# Antibody variants against a Bacteroidales nucleotidyltransferase domain

How does an antibody grip a surface where greasy side chains lie right beside charged ones? Covering the nonpolar atoms is generally favorable, but each polar group that loses its water needs a new partner. That is the problem posed by a site of helix and strand on our target, a polymerase beta nucleotidyltransferase domain-containing protein from Bacteroidales.

Here is the target: MYGLTDNELEKLCNLFRKHEEIEQAVLYGSRAKGNFKPFSDIDITLMGDRLTYNTLSSLSDEIDDLLLPYSVDLSIYGKLKNADLLEHIHRMGIPIFSRPSN

And here is the starting antibody Fv: VH: EVQLVESGGGLVQPGRSLRLSCAASGFTGITPQMNWVRQAPGKGLEWVSGIREVGGIISYADSVQGRFTISRDNGKNSLYLQMNSLRAEDTALYFCAKSGFFYGGGFGIDVWGQGTMVTVSS VL: QSELTQPRSVSGSPGQSVTISCTGSSSNIGDDDFVHWYQQHPGKAPKLLISGDSIRPSGVPDRFSGSKSGNTASLTISGLQAEDEADYYCQSYDTSTKTDVFGTGTDVTVL

A model of the two together, with the target as the first chain:
Amino acid sequence: MYGLTDNELEKLCNLFRKHEEIEQAVLYGSRAKGNFKPFSDIDITLMGDRLTYNTLSSLSDEIDDLLLPYSVDLSIYGKLKNADLLEHIHRMGIPIFSRPSN
Amino acid sequence: EVQLVESGGGLVQPGRSLRLSCAASGFTGITPQMNWVRQAPGKGLEWVSGIREVGGIISYADSVQGRFTISRDNGKNSLYLQMNSLRAEDTALYFCAKSGFFYGGGFGIDVWGQGTMVTVSS
Amino acid sequence: QSELTQPRSVSGSPGQSVTISCTGSSSNIGDDDFVHWYQQHPGKAPKLLISGDSIRPSGVPDRFSGSKSGNTASLTISGLQAEDEADYYCQSYDTSTKTDVFGTGTDVTVL
Repeated sequence: MYGLTDNELEKLCNLFRKHEEIEQAVLYGSRAKGNFKPFSDIDITLMGDRLTYNTLSSLSDEIDDLLLPYSVDLSIYGKLKNADLLEHIHRMGIPIFSRPSN
Repeated sequence: EVQLVESGGGLVQPGRSLRLSCAASGFTGITPQMNWVRQAPGKGLEWVSGIREVGGIISYADSVQGRFTISRDNGKNSLYLQMNSLRAEDTALYFCAKSGFFYGGGFGIDVWGQGTMVTVSS
Repeated sequence: QSELTQPRSVSGSPGQSVTISCTGSSSNIGDDDFVHWYQQHPGKAPKLLISGDSIRPSGVPDRFSGSKSGNTASLTISGLQAEDEADYYCQSYDTSTKTDVFGTGTDVTVL
């Protein structure tokens, strides 16, 4: 799915679960469009009021340890400012992780 | 549960103004977009305006550009539509509506209020 | 004035299938734009029926299905039931006007 095996997607989602400040993760870019090249980067933006760049740094290290055949590009949705990127996420973004409501 | 409740509709003469309000409850975190959608009696849905919390992006349908102003008060979980220079063709039921996050499915408008009626007539 | 064109009405007997088309342009229905579908019963607010071309939100029966090809999206109702009698709207984002846009609407009648 999105050029990921079910196992790879589950590994990513398990890392997202580990960080309580991550409320949602949204896939965008070529993998969301379905026009990605083999081994192209995976673009993911994270949502949550308590996200910090320390969260991204820790998560990037943990993702590197998964030894995936591609890079994962992480961002904090609430800190994005590029209008074209926000438009793309609006029309083609795919939520791939949501923390359950209480 | 997520709920949206509109208010501020009424009967108004052409050229006058109204301000619609929408009280939101039952959700937390970042909402992708809040919307105003209207439906004239016996007609279809028309998207009027949207506001995205991230980036401060605001957009309007051509039919209302320059006359309507959308705004949001995050402290009160409220959405507003200031409608100036009202015309007869603005007569409609006005819905407050929220875009949601759907696993695998993008950002469809998943929560709708019941609407507030605006009638513009002499 | 972007607009998504739908047939004014379609009809079918209980148990039959009906398909509603939604035709746009490359700026609003294409590879880069999701299409969403809404059901509206008389006197009620619209309800999200299909999101992201083909995904059913929780609680939507599997007899509703969506697809997209070229500049046309389609909603199919298989096994038509009396409660499916309603108005149906498609919706997308238009990249040329930078606005969301609804279709003209389709009245589905169950015979």

Every structure and binding effect we discuss comes from prediction, with nothing measured. HC and LC mark the antibody's heavy and light chains, each numbered sequentially.

In the starting model, the third heavy-chain binding loop, CDR-H3, lays HC F101, Y103 and F107 across the target's strands and the neighboring helix. The light chain meets target E87, H90, R91 and M92 on that helix. We compare each variant with the parent sequence, meaning the best design so far.

Trial 1. By the model's reckoning, the LC D32W/F34Y variant is a far weaker binder than the parent sequence. In the parent's CDR-L1, LC D32 forms a salt bridge with target K33 and a backbone hydrogen bond to target R91, while LC F34 rests on target M92 and I94. The variant cannot be placed reliably. Lost charge and added bulk are both plausible causes, but this trial cannot separate them. We keep the parent.

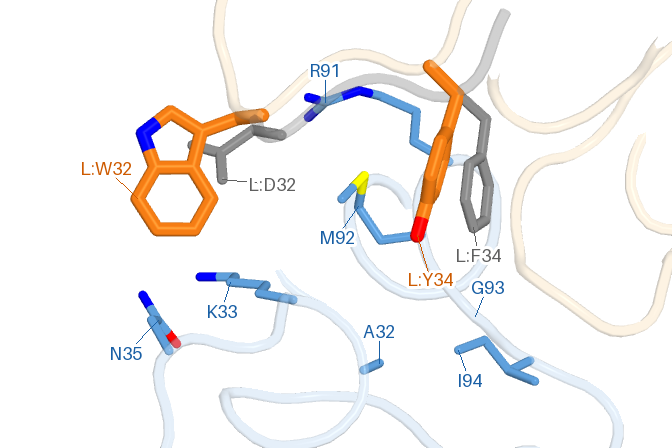
LC D32W/F34Y near target K33, R91, M92 and I94, with old side chains gray, new ones orange and target residues blue. The close-ups each come from a single predicted structure, whose polar contacts are dashed; only those that persist from model to model count as bonds in the text.

Trial 2. Next is LC T95D, and the computed verdict is a loss. The threonine, in CDR-L3, lies against target R91. You might expect an aspartate to pair with that arginine, yet no dependable complex emerges. Perhaps the threonine's packing matters, or nearby target E87 repels the new acid. Threonine stays.

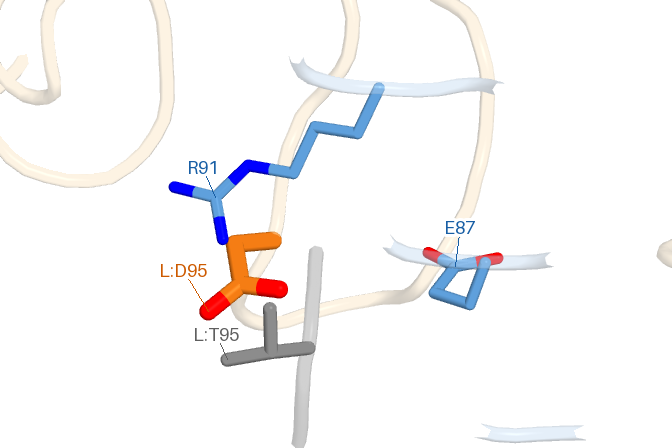
LC T95D beside target E87 and R91.

Trial 3. For LC F34Y alone, the predicted outcome is a loss of affinity. The phenylalanine covers target M92 and I94, and with tyrosine the binding geometry becomes uncertain. A hydroxyl may be poorly accommodated by those nonpolar neighbors. The drop is smaller than in trial 1, suggesting that LC D32W adds harm of its own there. We keep phenylalanine.

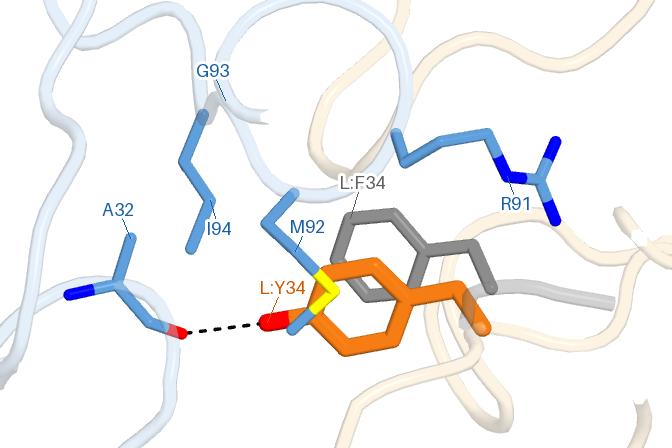
LC F34Y with target R91, M92, G93 and I94.

Trial 4. HC F107Y appears, in the prediction, to impair binding severely. This CDR-H3 ring sits among target V26, I89, H90 and P95, where helix meets strands. The tyrosine variant finds no convincing placement. A reasonable inference is that this largely nonpolar niche offers the hydroxyl neither room nor a partner. The parent stands.

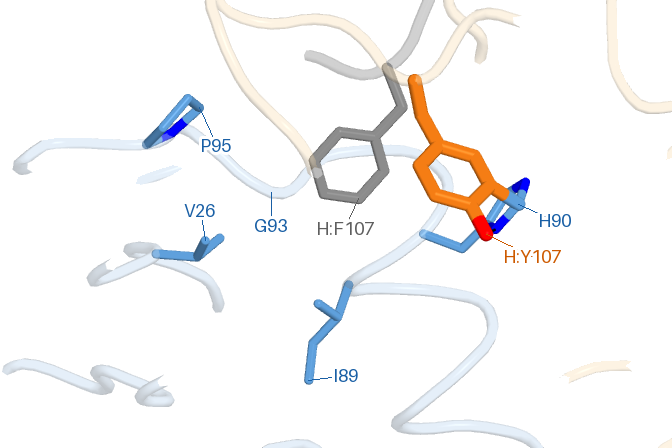
HC F107Y among target V26, I89, H90 and P95.

Trial 5. The modelled verdict on HC F101L is greatly reduced binding. The phenylalanine spans target Q24, V26, M47 and P95, all on strands, and with leucine the model cannot settle on a complex. Since leucine is also hydrophobic, the reach and flat face of the ring probably matter. We leave this substitution behind.

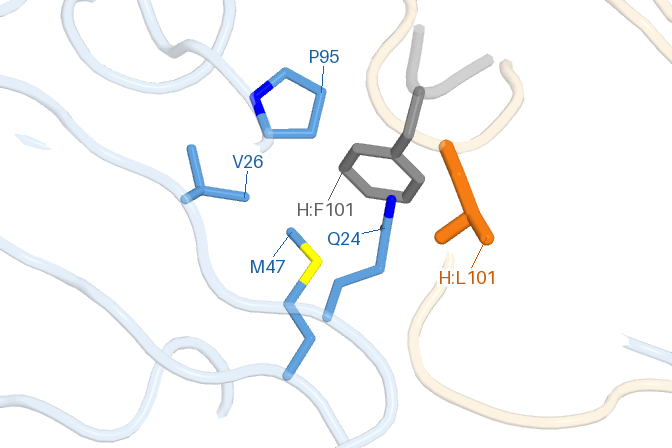
HC F101L against target Q24, V26, M47 and P95.

Trial 6. The HC F102E variant shows essentially unchanged predicted binding. Although we have moved only one residue along CDR-H3, both phenylalanine and glutamate merely graze target P95. Such a marginal contact may explain why exchanging a ring for a charge matters so little. The parent sequence remains.

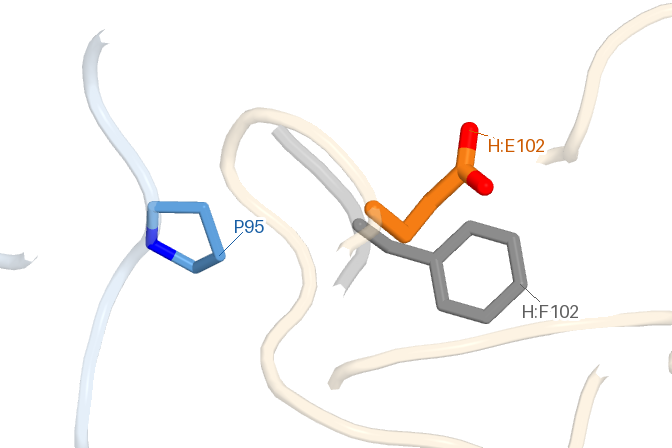
HC F102E near target P95.

Trial 7. As the model has it, HC Y103L makes a far stronger binder than the parent sequence. The tyrosine contacts target I96, whereas leucine lies along target P95, I96 and F97. The smaller, branched side chain seems to fit this nonpolar stretch of strand more closely than the rigid phenol does. We carry HC Y103L forward.

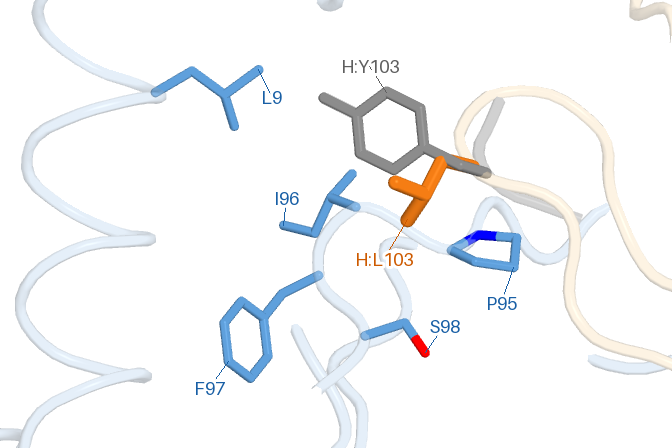
HC Y103L alongside target P95, I96, F97 and S98.

Trial 8. Now take HC G105W with LC D32E. The computed verdict is a heavy loss. In the parent, HC G105 just brushes target P95, and LC D32 touches target M92 and makes a backbone hydrogen bond to target R91. We have no trustworthy structure for the variant. Tryptophan in place of glycine could crowd or reshape CDR-H3, but this pair alone cannot assign the blame. The parent is unchanged.

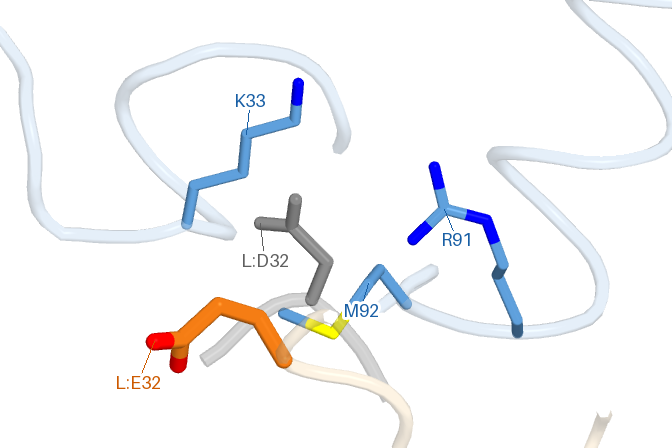
LC D32E near target K33, R91 and M92, with the variant overlaid on the earlier design's pose.

Trial 9. For HC F102I with LC D100E, the prediction is a gain of affinity. HC I102 skims target P95 just as phenylalanine does, while LC E100, in CDR-L3, gives up the aspartate's hydrogen bond to target H90. Those local contacts do not explain the gain. Elsewhere, HC R52 gains a hydrogen bond to target H90, HC P32 meets target M47, and HC I30 trades contact with target Y77 for a backbone hydrogen bond to target D49. HC F101 loses its packing against target Q24, as does HC L103 against target P95. The benefit may lie in this wider resettling, and neither substitution can claim it alone. Both join the parent sequence.

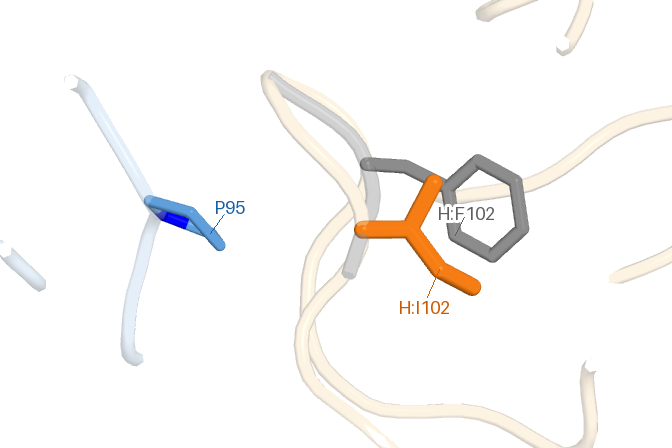
HC F102I next to target P95.

Trial 10. LC P57A appears to have no real effect on modelled binding. This position is in CDR-L2, where neither proline nor alanine makes a lasting contact with the target, so a neutral result is understandable. We retain proline.

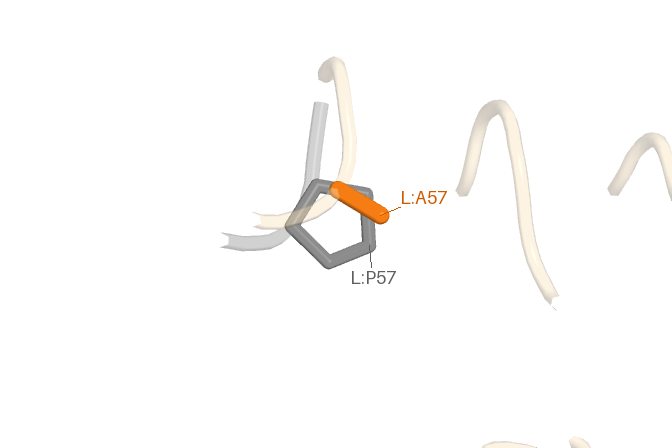
LC P57A, with no target residue near enough to be drawn.

Trial 11. The verdict on HC F101W/L103E is reduced predicted binding. HC W101 keeps the backbone hydrogen bond to target Q24 and most of the ring's packing, exchanging target Y77 for G93. Leucine at HC 103 lies against target I96, F97 and S98 in this parent, but glutamate only skims that strand. HC P32 also loses target M47. The lost leucine packing is a plausible cause, though the tryptophan may contribute. Neither is kept.

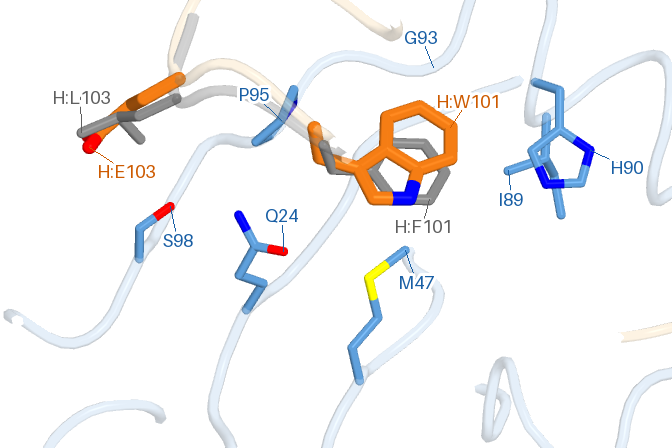
HC F101W/L103E with target Q24, M47, I89, H90, P95 and S98.

Trial 12. The HC L103R/F107P variant shows about the same computed binding as the parent sequence. HC R103 gives up target I96 and F97 but stays against target S98 and hydrogen-bonds to its backbone. HC P107 touches target R91 and M92, where phenylalanine touches target H90. Around them, HC R52 and F101 lose contacts with target H90, while HC Q33 gains one. We could be seeing two harmless substitutions or two effects that cancel. We stay with the parent.

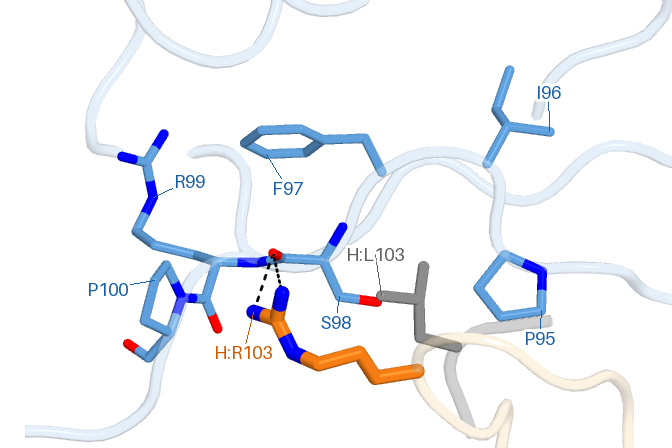
HC L103R along target I96, F97, S98 and R99.

Trial 13. By the model's estimate, HC F107S is a much weaker binder than the parent sequence. The parent's ring leans on target H90, and the serine variant has no reliable bound arrangement. Both a large and a small hydroxyl-bearing residue thus fare badly here, which suggests a need for nonpolar surface. Phenylalanine stays.

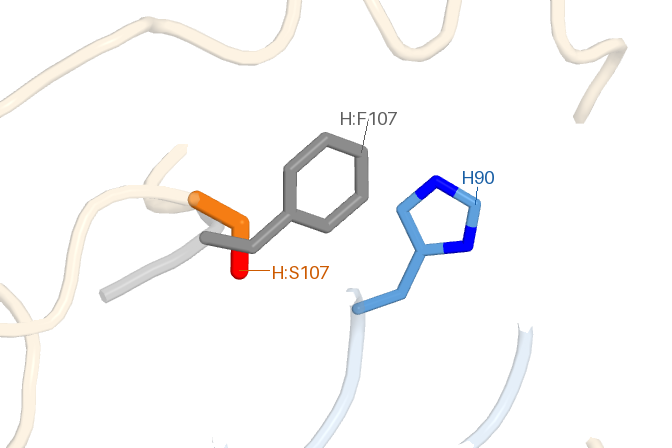
HC F107S beside target H90, with the variant superimposed on the earlier design's pose.

Trial 14. We turn to HC G104V, and the predicted verdict is a loss. Glycine and valine both make a backbone-to-backbone hydrogen bond with target P95, so that bond does not explain it. Farther away, the hydrogen bonds from HC I30 to target D49 and from HC R52 to target H90 disappear, as does the HC P32 contact with target M47. New packing appears at target Y77, L86 and H90. Valine may constrain the loop and shift how the heavy chain sits. We keep glycine.

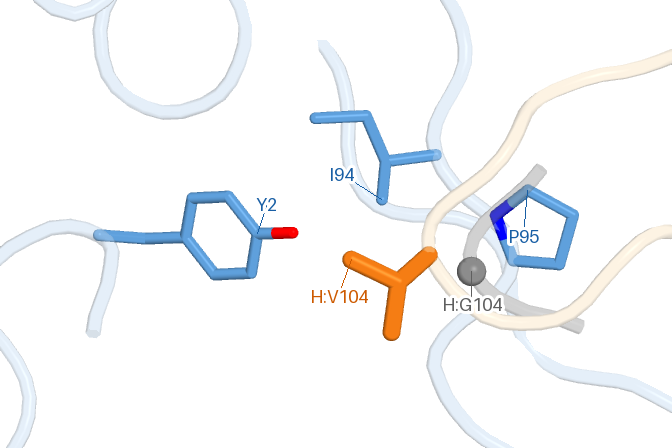
HC G104V near target Y2, I94 and P95.

Trial 15. For HC G29Y, the predicted outcome is no appreciable change in affinity. This CDR-H1 glycine makes a backbone hydrogen bond to target D49. Tyrosine instead spreads over target E23, Q24, M47, G48 and D49, and hydrogen-bonds to Q24. Meanwhile, LC K98 loses its salt bridge with target E87. That loss, or the cost of stripping water from polar residues, may offset the extra contact. The substitution is not adopted.

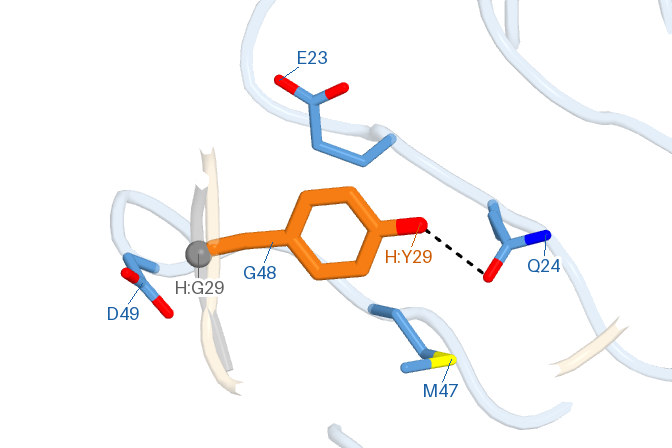
HC G29Y with target E23, Q24, M47, G48 and D49.

Trial 16. HC F107P on its own appears to impair binding in the model. Proline keeps contact with target H90 and adds R91, but neighboring contacts shift: among the changes, HC F101 leaves target H90 and gains G93, and HC P32 leaves target M47. A small nonpolar ring seems only a partial replacement for phenylalanine. Because trial 12 is neutral against the same parent, HC L103R probably compensates for the proline there. The parent stands.

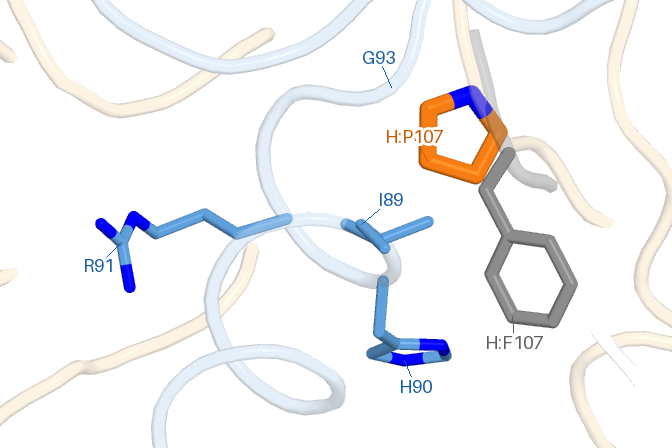
HC F107P among target I89, H90, R91 and G93.

Trial 17. The computed verdict on LC D32E alone is improved binding. Aspartate rests against target M92 and glutamate hardly reaches it, so the local contact offers no explanation. Across the interface, HC I30, I57 and F101 gain packing against target Y77, L86 and Q24 respectively. Backbone hydrogen bonds to target D49 and Q24 are lost, along with the HC P32 contact. The longer acid may let the whole Fv sit differently. This also points toward HC G105W as the trouble in trial 8, although the parents differ. We carry LC D32E forward.

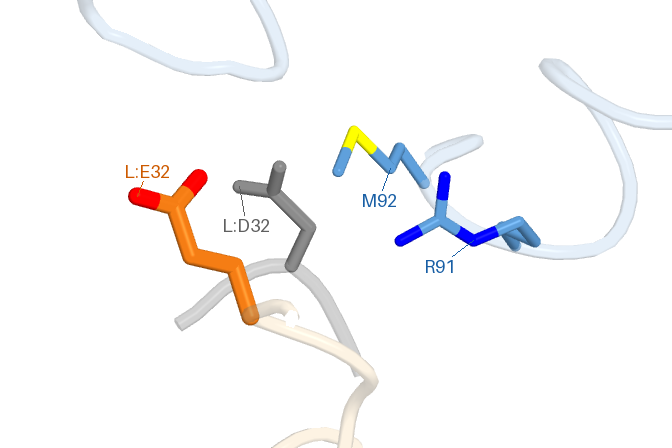
LC D32E beside target R91 and M92.

Trial 18. The LC F34V variant shows poorer predicted binding. Phenylalanine covers target M92 and I94, whereas valine makes only glancing contact with target R91 and M92. LC E32 gains a salt bridge with target K33 and a backbone hydrogen bond to target R91, but LC D31 loses both its salt bridge and its backbone hydrogen bond with that arginine. Taken with trial 3, this suggests that the position needs a ring's reach without a polar tip. We keep phenylalanine.

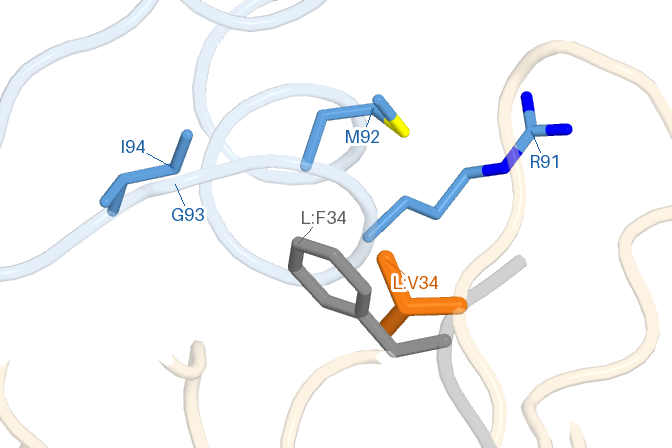
LC F34V near target R91, M92, G93 and I94.

The best design in the series therefore combines HC F102I/Y103L with LC D32E/D100E. It is predicted to bind far better than the start, and its interface is modelled with confidence.

Here is its sequence: VH: EVQLVESGGGLVQPGRSLRLSCAASGFTGITPQMNWVRQAPGKGLEWVSGIREVGGIISYADSVQGRFTISRDNGKNSLYLQMNSLRAEDTALYFCAKSGFILGGGFGIDVWGQGTMVTVSS VL: QSELTQPRSVSGSPGQSVTISCTGSSSNIGDEDFVHWYQQHPGKAPKLLISGDSIRPSGVPDRFSGSKSGNTASLTISGLQAEDEADYYCQSYDTSTKTEVFGTGTDVTVL

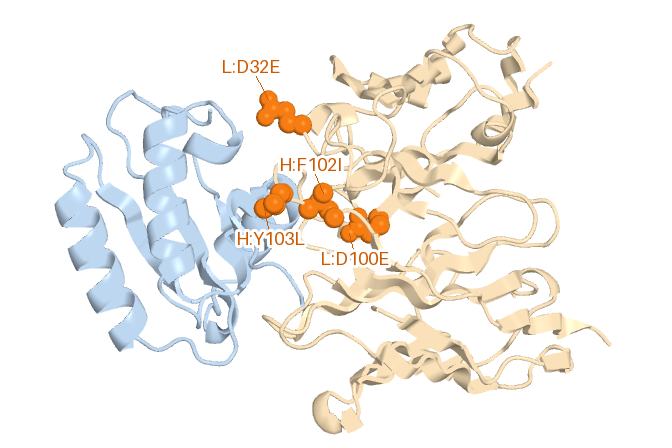
The whole final complex, with the target pale blue, the antibody pale orange and the side chains that differ from the start as orange spheres.

So what does this target want from a binder? The predictions favor a closely fitted nonpolar center: phenylalanine at HC 101 over target V26, M47 and P95, at HC 107 against target I89 and H90, and at LC 34 on target M92 and I94. At HC 103, along the target strand from P95 to F97, they much prefer leucine to tyrosine, and arginine looks workable in the one pairing tried. They also favor glycine over valine at HC 104, whose backbone bonds to target P95.

Around that center, the favored design gives the target's polar groups partners. LC D31 and D33 pair with target R91, HC R52 and LC K98 pair with target E87, and both HC R52 and LC E100 hydrogen-bond to target H90 in the final model, though these contacts are not tested one by one. Glutamate is preferred at LC 32, and threonine over aspartate at LC 95.

The predictions argue against shrinking the central phenylalanines, adding a hydroxyl at HC 107 or LC 34, and probably adding bulk at HC 105. They also caution us that extra contact at the rim, as with HC G29Y, need not improve expected binding.